# Reading a minibinder interface, mutation by mutation

The surface this binder covers is made of the start of a helix, a long loop and a tyrosine from another helix. It offers aromatic and aliphatic side chains to pack against, exposed backbone for hydrogen bonds, and a few charges. It belongs to a DUF4406 domain-containing protein from Bacillota, and the binder is a helical minibinder of 82 residues.

Target sequence: MKKIFASLPMAGKSYAEIRKGQESLLRKAKDILGEPVELIESLFTDAPNGSAPLWYLARSLELLSSADYVIFADGWATARGCRIEHRCAVEYGIKILGEEG

Starting binder: QLLDRLYNFYQRYPPNNLDDLQEMLRELAERSGLDDEERALFARLQQLIRQAARDIDDYEDRQGYINYFMRFVRQLAREEQQ

Computed backbone of the complex, before any changes:
């Protein structure tokens, strides 16, 4: 199955809102690709107590590097982490679903 | 250890309601590979949440319970580390 990294703004969102956004992105990815897809798990359960935002971003970039495709939620550009993930995808050639570039 | 992970997960991705909290516990348990003692602990935690869902109808009271529950989790996590 193709592995999908889903990038979406998370600040100020509840657990349920984040999961719903991920499900929506995964469904969109499946529709675009026309084949089975699986979500790369990015809600980390092993973060040390008090981990900084950069720790979470570093873990996300590690997962992005292993993805077959990345997909970005509408409004991704409003979130610092999404902007960095997007730049990395562009610069390192990770295929972005739903974009010309 | 395990309780620290739950508390960190809660702080990062706060639940809106008891159903969310229950789902968070279920997912954490699935992804953590719990031993028998940890499974028993999580089963007791889930039972407390199910009991609260049956006994508490008011939205604000349910939110208060979530805050209480997570303070309890934090205290237990601190005791395990000492």
């Amino acid at each position: 199955m193709k592995k999908i990294f889903a990038s979406l703004p998370m600040a100020g969102k509840s657990y349920a809102e984040i999961r719903k956004g991920q499900e929506s992105l995964l469904r969109k990815a499946k529709d675009i690709l026309g084949e089975p897809v699986e979500l790369i798990e990015s809600l980390f359960t092993d973060a040390p107590n008090g981990s900084a935002p950069l720790w979470y971003l570093a873990r996300s970039l590690e997962l992005l590097s292993s993805a077959d495709y990345v997909i970005f939620a509408d409004g991704w550009a409003t979130a610092r982490g999404c902007r960095i993930e997007h730049r990395c995808a562009v610069e390192y050639g990770i295929k972005i679903l739903g974009e010309e570039g | 250890q395990l309780l620290d992970r739950l508390y960190n997960f809660y702080q990062r991705y706060p639940p809106n309601n008891l159903d969310d909290l229950q789902e968070m516990l279920r997912e954490l348990a699935e992804r953590s590979g719990l031993d028998d003692e940890e499974r028993a602990l999580f089963a007791r935690l889930q039972q407390l949440i199910r009991q609260a869902a049956r006994d508490i109808d008011d939205y604000e009271d349910r939110q208060g319970y979530i805050n209480y529950f997570m303070r309890f989790v934090r205290q237990l996590a601190r005791e395990e580390q000492q």

All structures and binding effects here are computed, so however plausible they seem, they are predictions and not measurements.

At the start, the binder's first helix lies along the target's long loop, with binder F9 against target Y15, L43, F44 and T45. The binder loop that follows meets target S14, Y15, I18 and L43. The second helix adds more contacts with target Y15 and T45, along with salt bridges to target R19 and E41. Every mutation is in the binder, and each mutant is built on, and compared with, the best design so far.

## E23F

What happens when a glutamate in the second helix becomes aromatic? E23F is expected to be a stronger binder. The glutamate packs only against target Y15, whereas the ring also reaches target A16 and R19, and this broader coverage may explain the gain. Nearby, binder P14 loses its backbone hydrogen bond with target Y15, binder N16 switches its hydrogen bond from target S14 to E17, and binder D20 picks up S14. The mutation is carried forward.

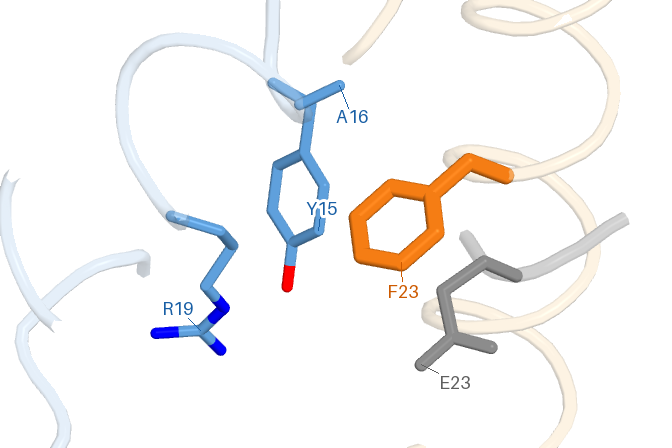
E23F beside target Y15, A16 and R19, with the old side chain in gray, the new one in orange and target residues in blue, as in all the close-ups. Dashes in these pictures mark polar contacts in a single prediction; only those that persist from model to model count as bonds in the text.

## L41I

Does swapping leucine for its isomer in the third helix matter? L41I is predicted to be tolerated, with essentially no change. Neither side chain keeps a steady contact with the target, and both are hydrophobic and alike in size. A hydrogen bond from binder N8 to the backbone of target A47 disappears at no evident cost. The design keeps L41.

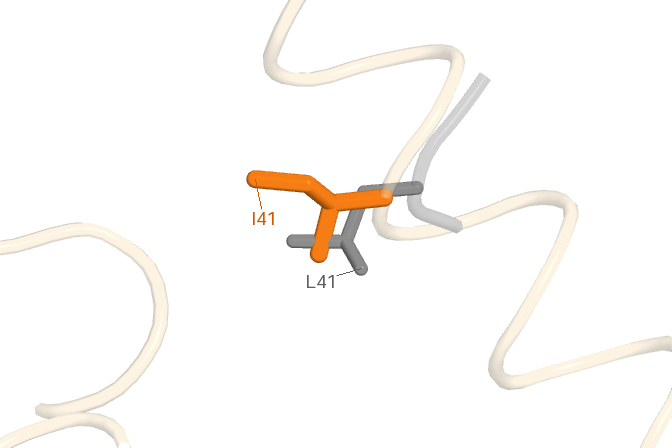
L41I, with no target residue close enough to be drawn.

## P15D

How does the binder's loop respond to aspartate in place of this proline? P15D is predicted to be severely damaging, and the mutant has no reliable placement on the target. The proline only grazes target S14, so lost contact explains little. Its ring restricts the backbone, and may hold the neighboring residues in position. P15 stays.

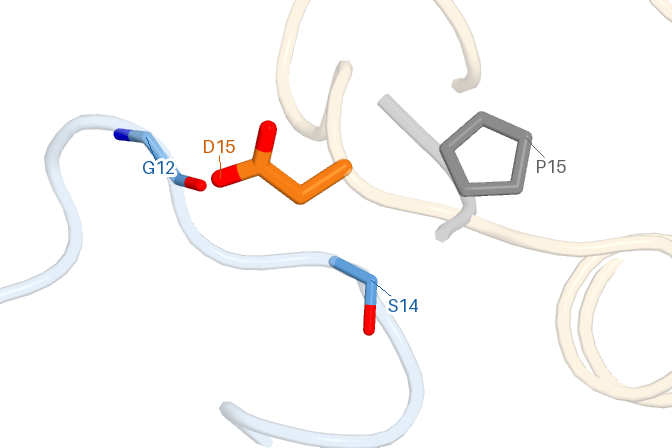
P15D laid onto the earlier design's pose, with target G12 and S14.

## D4L

What does a hydrophobic residue do early in the first helix? D4L is predicted to destabilize the complex. Neither aspartate nor leucine touches the target steadily, so the effect seems indirect. Binder R5 gains a hydrogen bond to target T45, but binder N8, F9 and Y13 lose contacts with target A47, F44 and S14, respectively. The mutation is dropped.

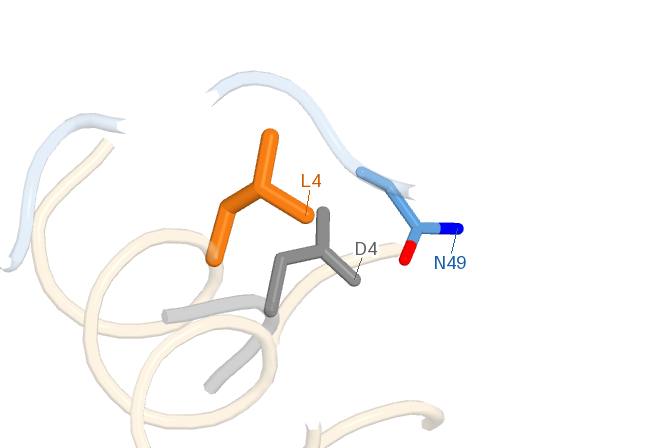
D4L near target N49.

## L28K

Can lysine stand in for a leucine in the second helix? L28K is expected to be a far weaker binder, with no dependable pose. The leucine packs against target T45, whose methyl group suits a nonpolar partner. A charged group there would probably lose favorable contact with water and gain little in return. L28 is retained.

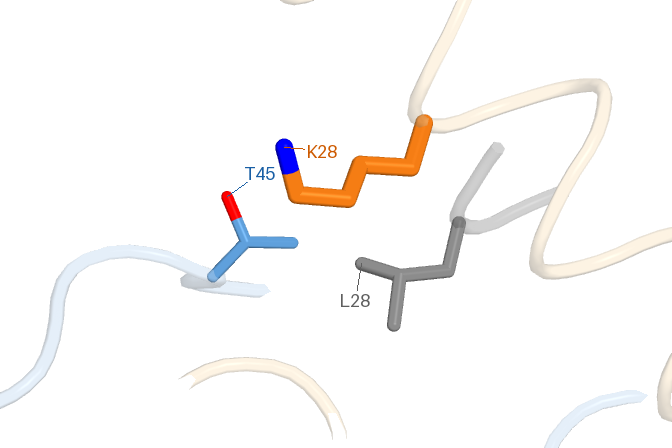
L28K beside target T45.

## R12F

What follows when an arginine in the first helix becomes phenylalanine? R12F is predicted to destabilize the complex greatly, leaving its arrangement uncertain. The arginine lies against target Y56. A long, flexible, positively charged side chain can settle along an aromatic ring in ways that a rigid phenylalanine may be unable to copy. The design keeps R12.

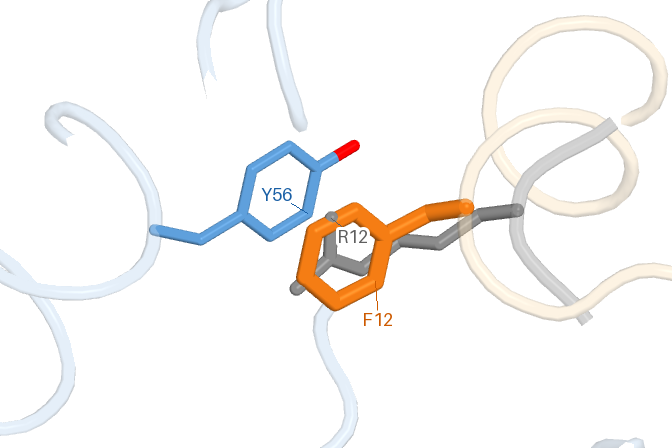
R12F beside target Y56.

## P14D

How does aspartate fare at the loop's other proline? P14D is predicted to be highly damaging, and no convincing pose emerges. In the best design so far, P14 only brushes target K13 and S14. A nearby lysine might seem to welcome an acid, but the proline's influence on loop shape probably matters more. P14 stays.

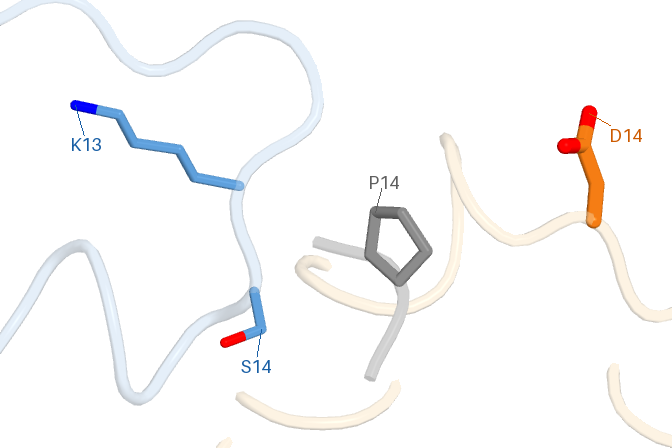
P14D laid onto the earlier design's pose, with target K13 and S14.

## D4N+N16I

What if the first helix loses a charge while the loop gains a hydrophobic residue? D4N+N16I is expected to be a weaker binder. Position 4 has no steady target contact in either form. Binder N16 hydrogen-bonds to target E17, whereas isoleucine has no polar side-chain group and merely skims target S14 and E17. That loss is a plausible cause, though the two mutations cannot be separated. Neither is kept.

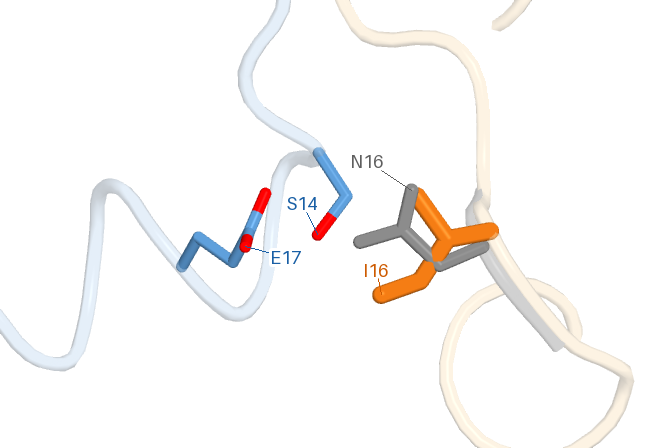
N16I beside target S14 and E17.

## E27F+A43E

What comes of removing a glutamate from the second helix and adding one to the third? E27F+A43E is predicted to stabilize the complex greatly. Binder E27 packs on target Y15 and forms a salt bridge with target R19. F27 gives up both and rests against target E41 and T45, while binder position 43 stays without steady target contact.

The whole pose shifts. Binder Y13 gains a hydrogen bond to the backbone of target F44, and binder P14 and N16 recover their hydrogen bonds to target Y15 and S14. Binder F9 leaves target Y15, and Y13 leaves target S14 and I18. The new seating may well outweigh an exposed salt bridge, but neither mutation is tested alone, so the credit belongs to the pair. Both are carried forward.

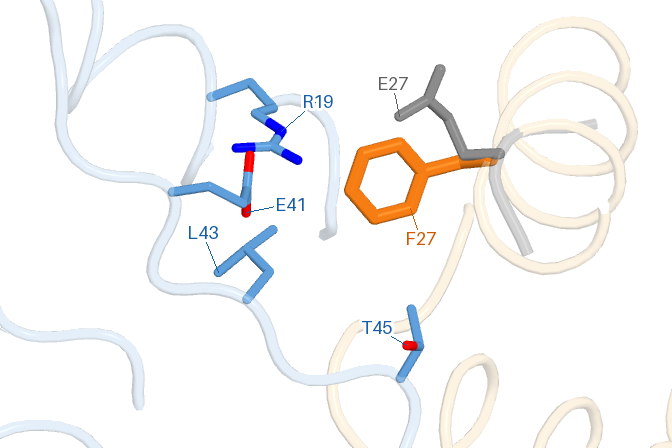
E27F with target R19, E41, L43 and T45, the old binder laid onto the new pose.

## Y13F+P15A

How does the loop take losing both a hydroxyl and a proline? Y13F+P15A is expected to be a much weaker binder, and its position on the target is unresolved. Binder Y13 packs against target Y15 and L43 and hydrogen-bonds to the backbone of target F44, while binder P15 only grazes target Y15. Losing the bond, loosening the loop or both could be responsible. The pair is discarded.

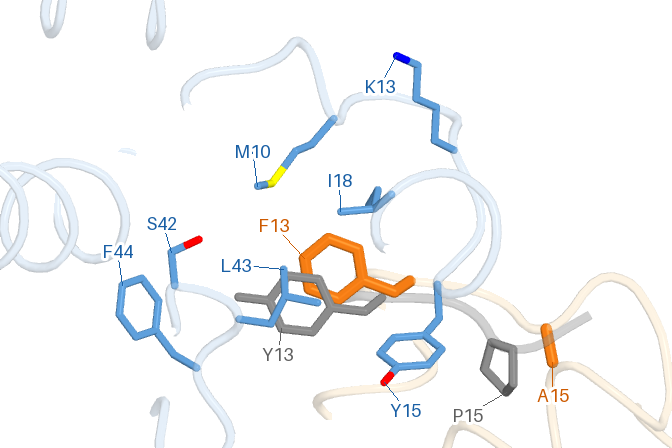
Y13F+P15A with target M10, K13, Y15, I18, S42, L43 and F44.

## N16Q

What does one extra methylene do to the loop's asparagine? N16Q is predicted to be damaging. Asparagine packs on target S14 and hydrogen-bonds to it, whereas glutamine just rests against target A16. The amide is the same, so this site appears to need a polar group at the right distance, which also fits the earlier isoleucine mutant. N16 stays.

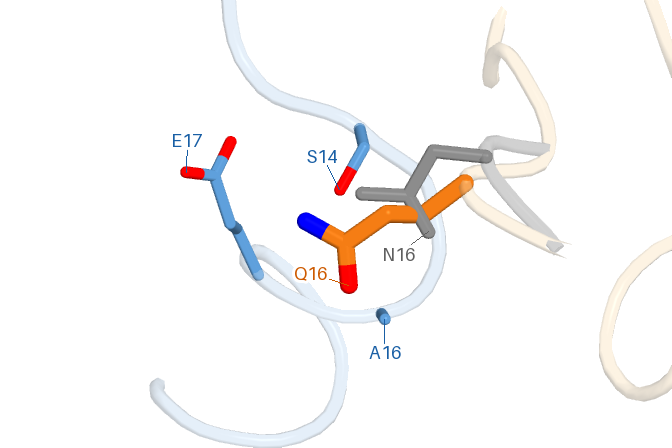
N16Q beside target S14, A16 and E17.

## Y13F

What happens when the loop's tyrosine changes alone? Y13F is predicted to destabilize the complex severely, with no trustworthy pose. Phenylalanine keeps the ring that packs against target Y15 and L43 but lacks the hydroxyl, the likely link to the backbone of target F44. This change is enough to account for the previous double mutant, so that result says little about P15A. Y13 is retained.

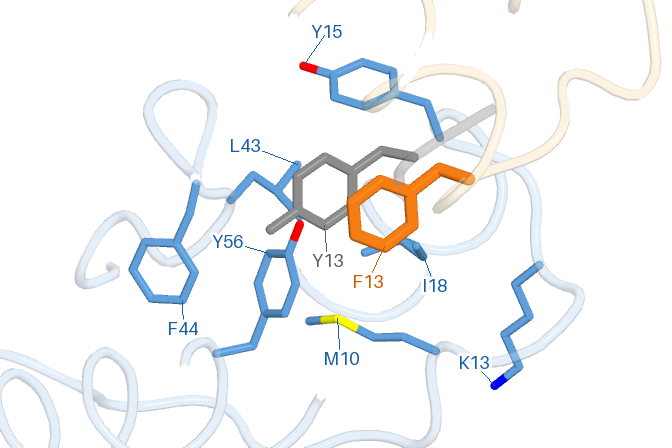
Y13F among target M10, K13, Y15, I18, L43, F44 and Y56.

## R5Y

How does tyrosine compare with arginine early in the first helix? R5Y is expected to bind far more weakly, and the mutant cannot be placed with confidence. Binder R5 packs against target D46. No salt bridge is seen, but a flexible, positive side chain plausibly suits this acidic spot better than a bulky ring. The design keeps R5.

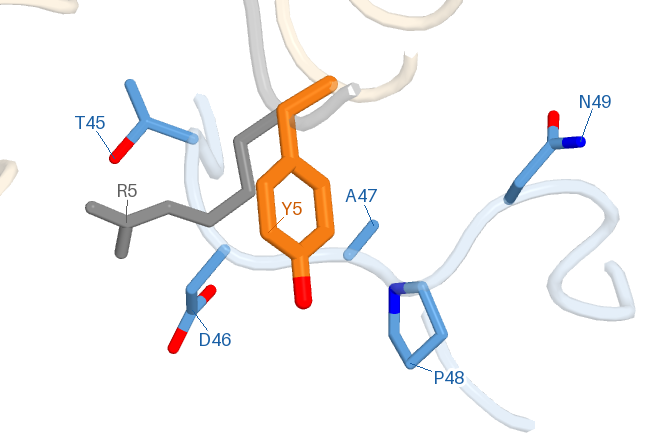
R5Y beside target T45, D46, A47, P48 and N49.

## F23L

What if the ring at position 23 gives way to leucine? F23L is predicted to be very damaging. In the current pose, phenylalanine packs against target Y15, which leucine scarcely reaches. Binder D20 also slips from target Y15 to A16. New contacts from binder F9 to target Y15 and binder R31 to target E41 evidently do not compensate. F23 stays.

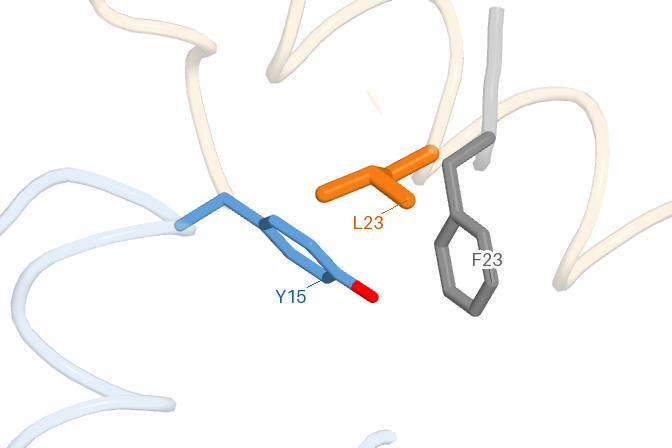
F23L beside target Y15.

## F23I

And what about isoleucine at the same position? F23I is predicted to destabilize the complex greatly. It still packs on target Y15, so that contact alone cannot explain the result. Binder F9 and Y13 gain packing on target Y15 and I18, but Y13 loses its hydrogen bond to target F44, and binder N16 and D20 lose packing on target S14 and Y15. Branching close to the backbone may disturb the helix or its seating. The mutation is dropped.

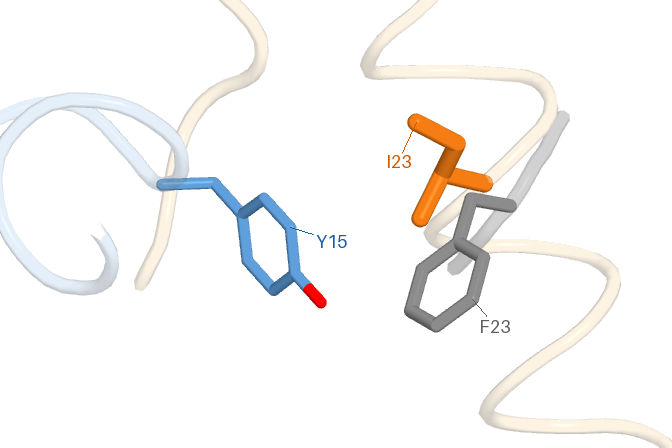
F23I beside target Y15.

## D20G

What is the effect of removing a side chain from the second helix? D20G is expected to be a far weaker binder, with no settled pose. Binder D20 packs against target Y15. Glycine has no side chain to offer and also tends to loosen helices, and either could contribute. D20 is retained.

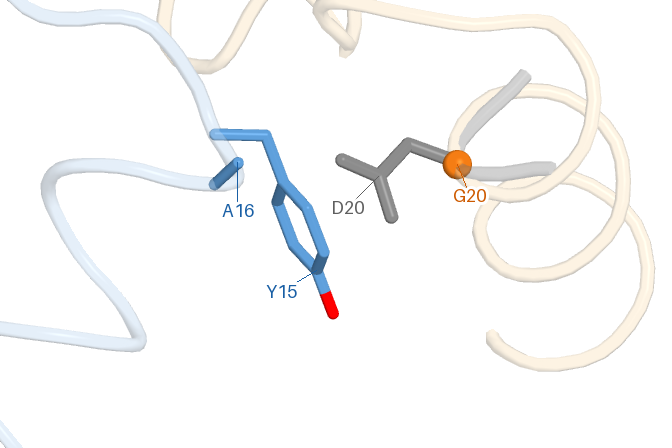
D20G laid onto the earlier design's pose, with target Y15 and A16.

## F23E

What happens when position 23 returns to its original glutamate? F23E is predicted to be advantageous. Phenylalanine only packs against target Y15, while glutamate both packs and forms a hydrogen bond with it. Binder N8 loses some packing on target N49. The mutation is carried forward.

This reverses the earlier preference, probably because the setting has changed. Since E27F+A43E shifted the pose, the ring no longer covers target A16 and R19, and glutamate no longer has an acidic neighbor at binder position 27. A mutation's value depends on the design around it.

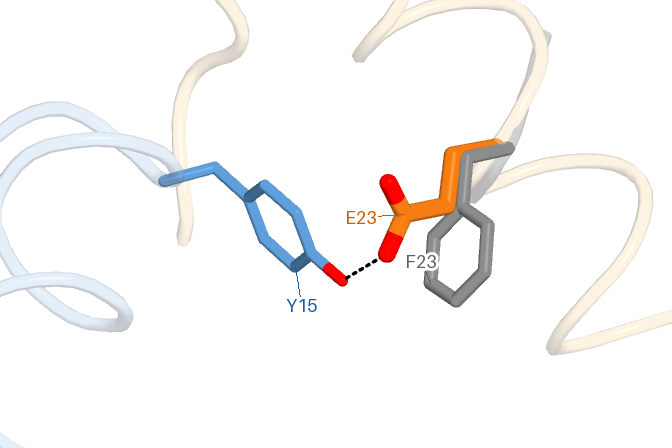
F23E beside target Y15.

## P15E+L28Q

How do polar replacements in the loop and second helix work together? P15E+L28Q is predicted to be severely damaging, and no credible pose is found. Binder P15 only brushes target Y15, while binder L28 packs on target T45. The result echoes P15D and L28K, suggesting a need for loop rigidity and nonpolar packing, but the blame cannot be divided. Neither mutation is kept.

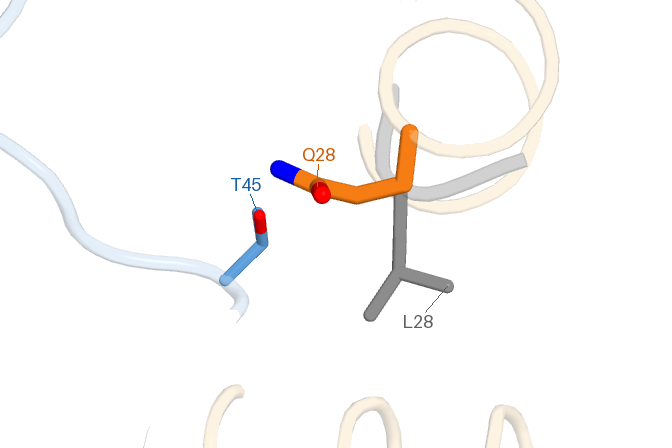
L28Q laid onto the earlier design's pose, with target T45.

## F9V+Y13V

What if two aromatic residues become valines? F9V+Y13V is expected to bind much more weakly, with its placement left in doubt. Binder F9 packs on target F44 and T45, and binder Y13 on target Y15 and L43. Valine probably cannot fill either space, and its side chain cannot hydrogen-bond to the backbone of target F44. Since Y13F alone is predicted to be so costly, F9V's share is unknown. Both aromatic residues stay.

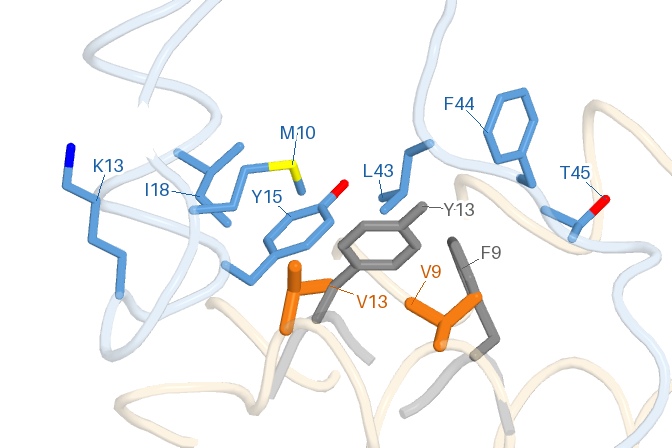
F9V+Y13V with target M10, K13, Y15, I18, L43, F44 and T45.

## The resulting design

The best design overall differs from the start only by E27F+A43E, since position 23 is back to glutamate. It is expected to be a much stronger binder than the starting design, and its interface is predicted with confidence.

Final binder: QLLDRLYNFYQRYPPNNLDDLQEMLRFLAERSGLDDEERALFERLQQLIRQAARDIDDYEDRQGYINYFMRFVRQLAREEQQ

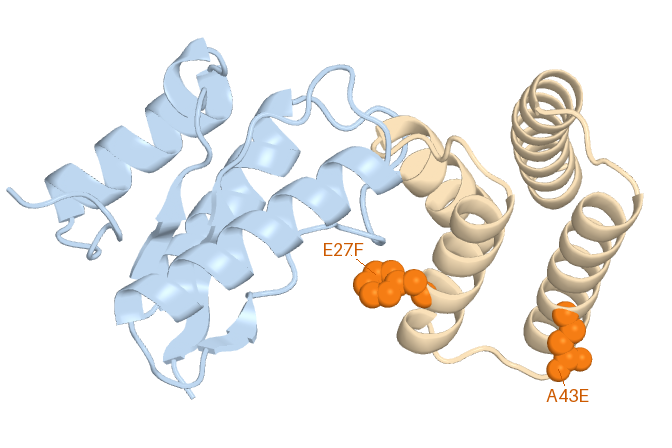
The whole final complex, with the target in pale blue, the binder in pale orange and the side chains that differ from the start as orange spheres.

## What this target wants from a binder

The predictions favor surrounding target Y15 with both packing and hydrogen bonds. Binder Y13, D20, E23 and M24 lie against it, E23 hydrogen-bonds to it, and P14 bonds to it backbone to backbone. Position 13 calls for tyrosine, whose hydroxyl appears to anchor it to the backbone of target F44. Position 16 suits a short amide beside target S14, and the prolines at 14 and 15 seem to shape the loop.

Around target T45, the predictions favor nonpolar side chains: binder F9, L28 and F27, the last supported only together with A43E. Arginines at binder positions 5 and 12 suit target D46 and Y56, while binder N8 hydrogen-bonds to target A47 and N49.

The changes to avoid, by these predictions, are acids in place of the loop prolines, rings in place of those arginines, leucine at 4, glycine at 20, a charge at 28, and leucine or isoleucine at 23. The preferred residue at 23 depends on the pose, and in the final one it is glutamate.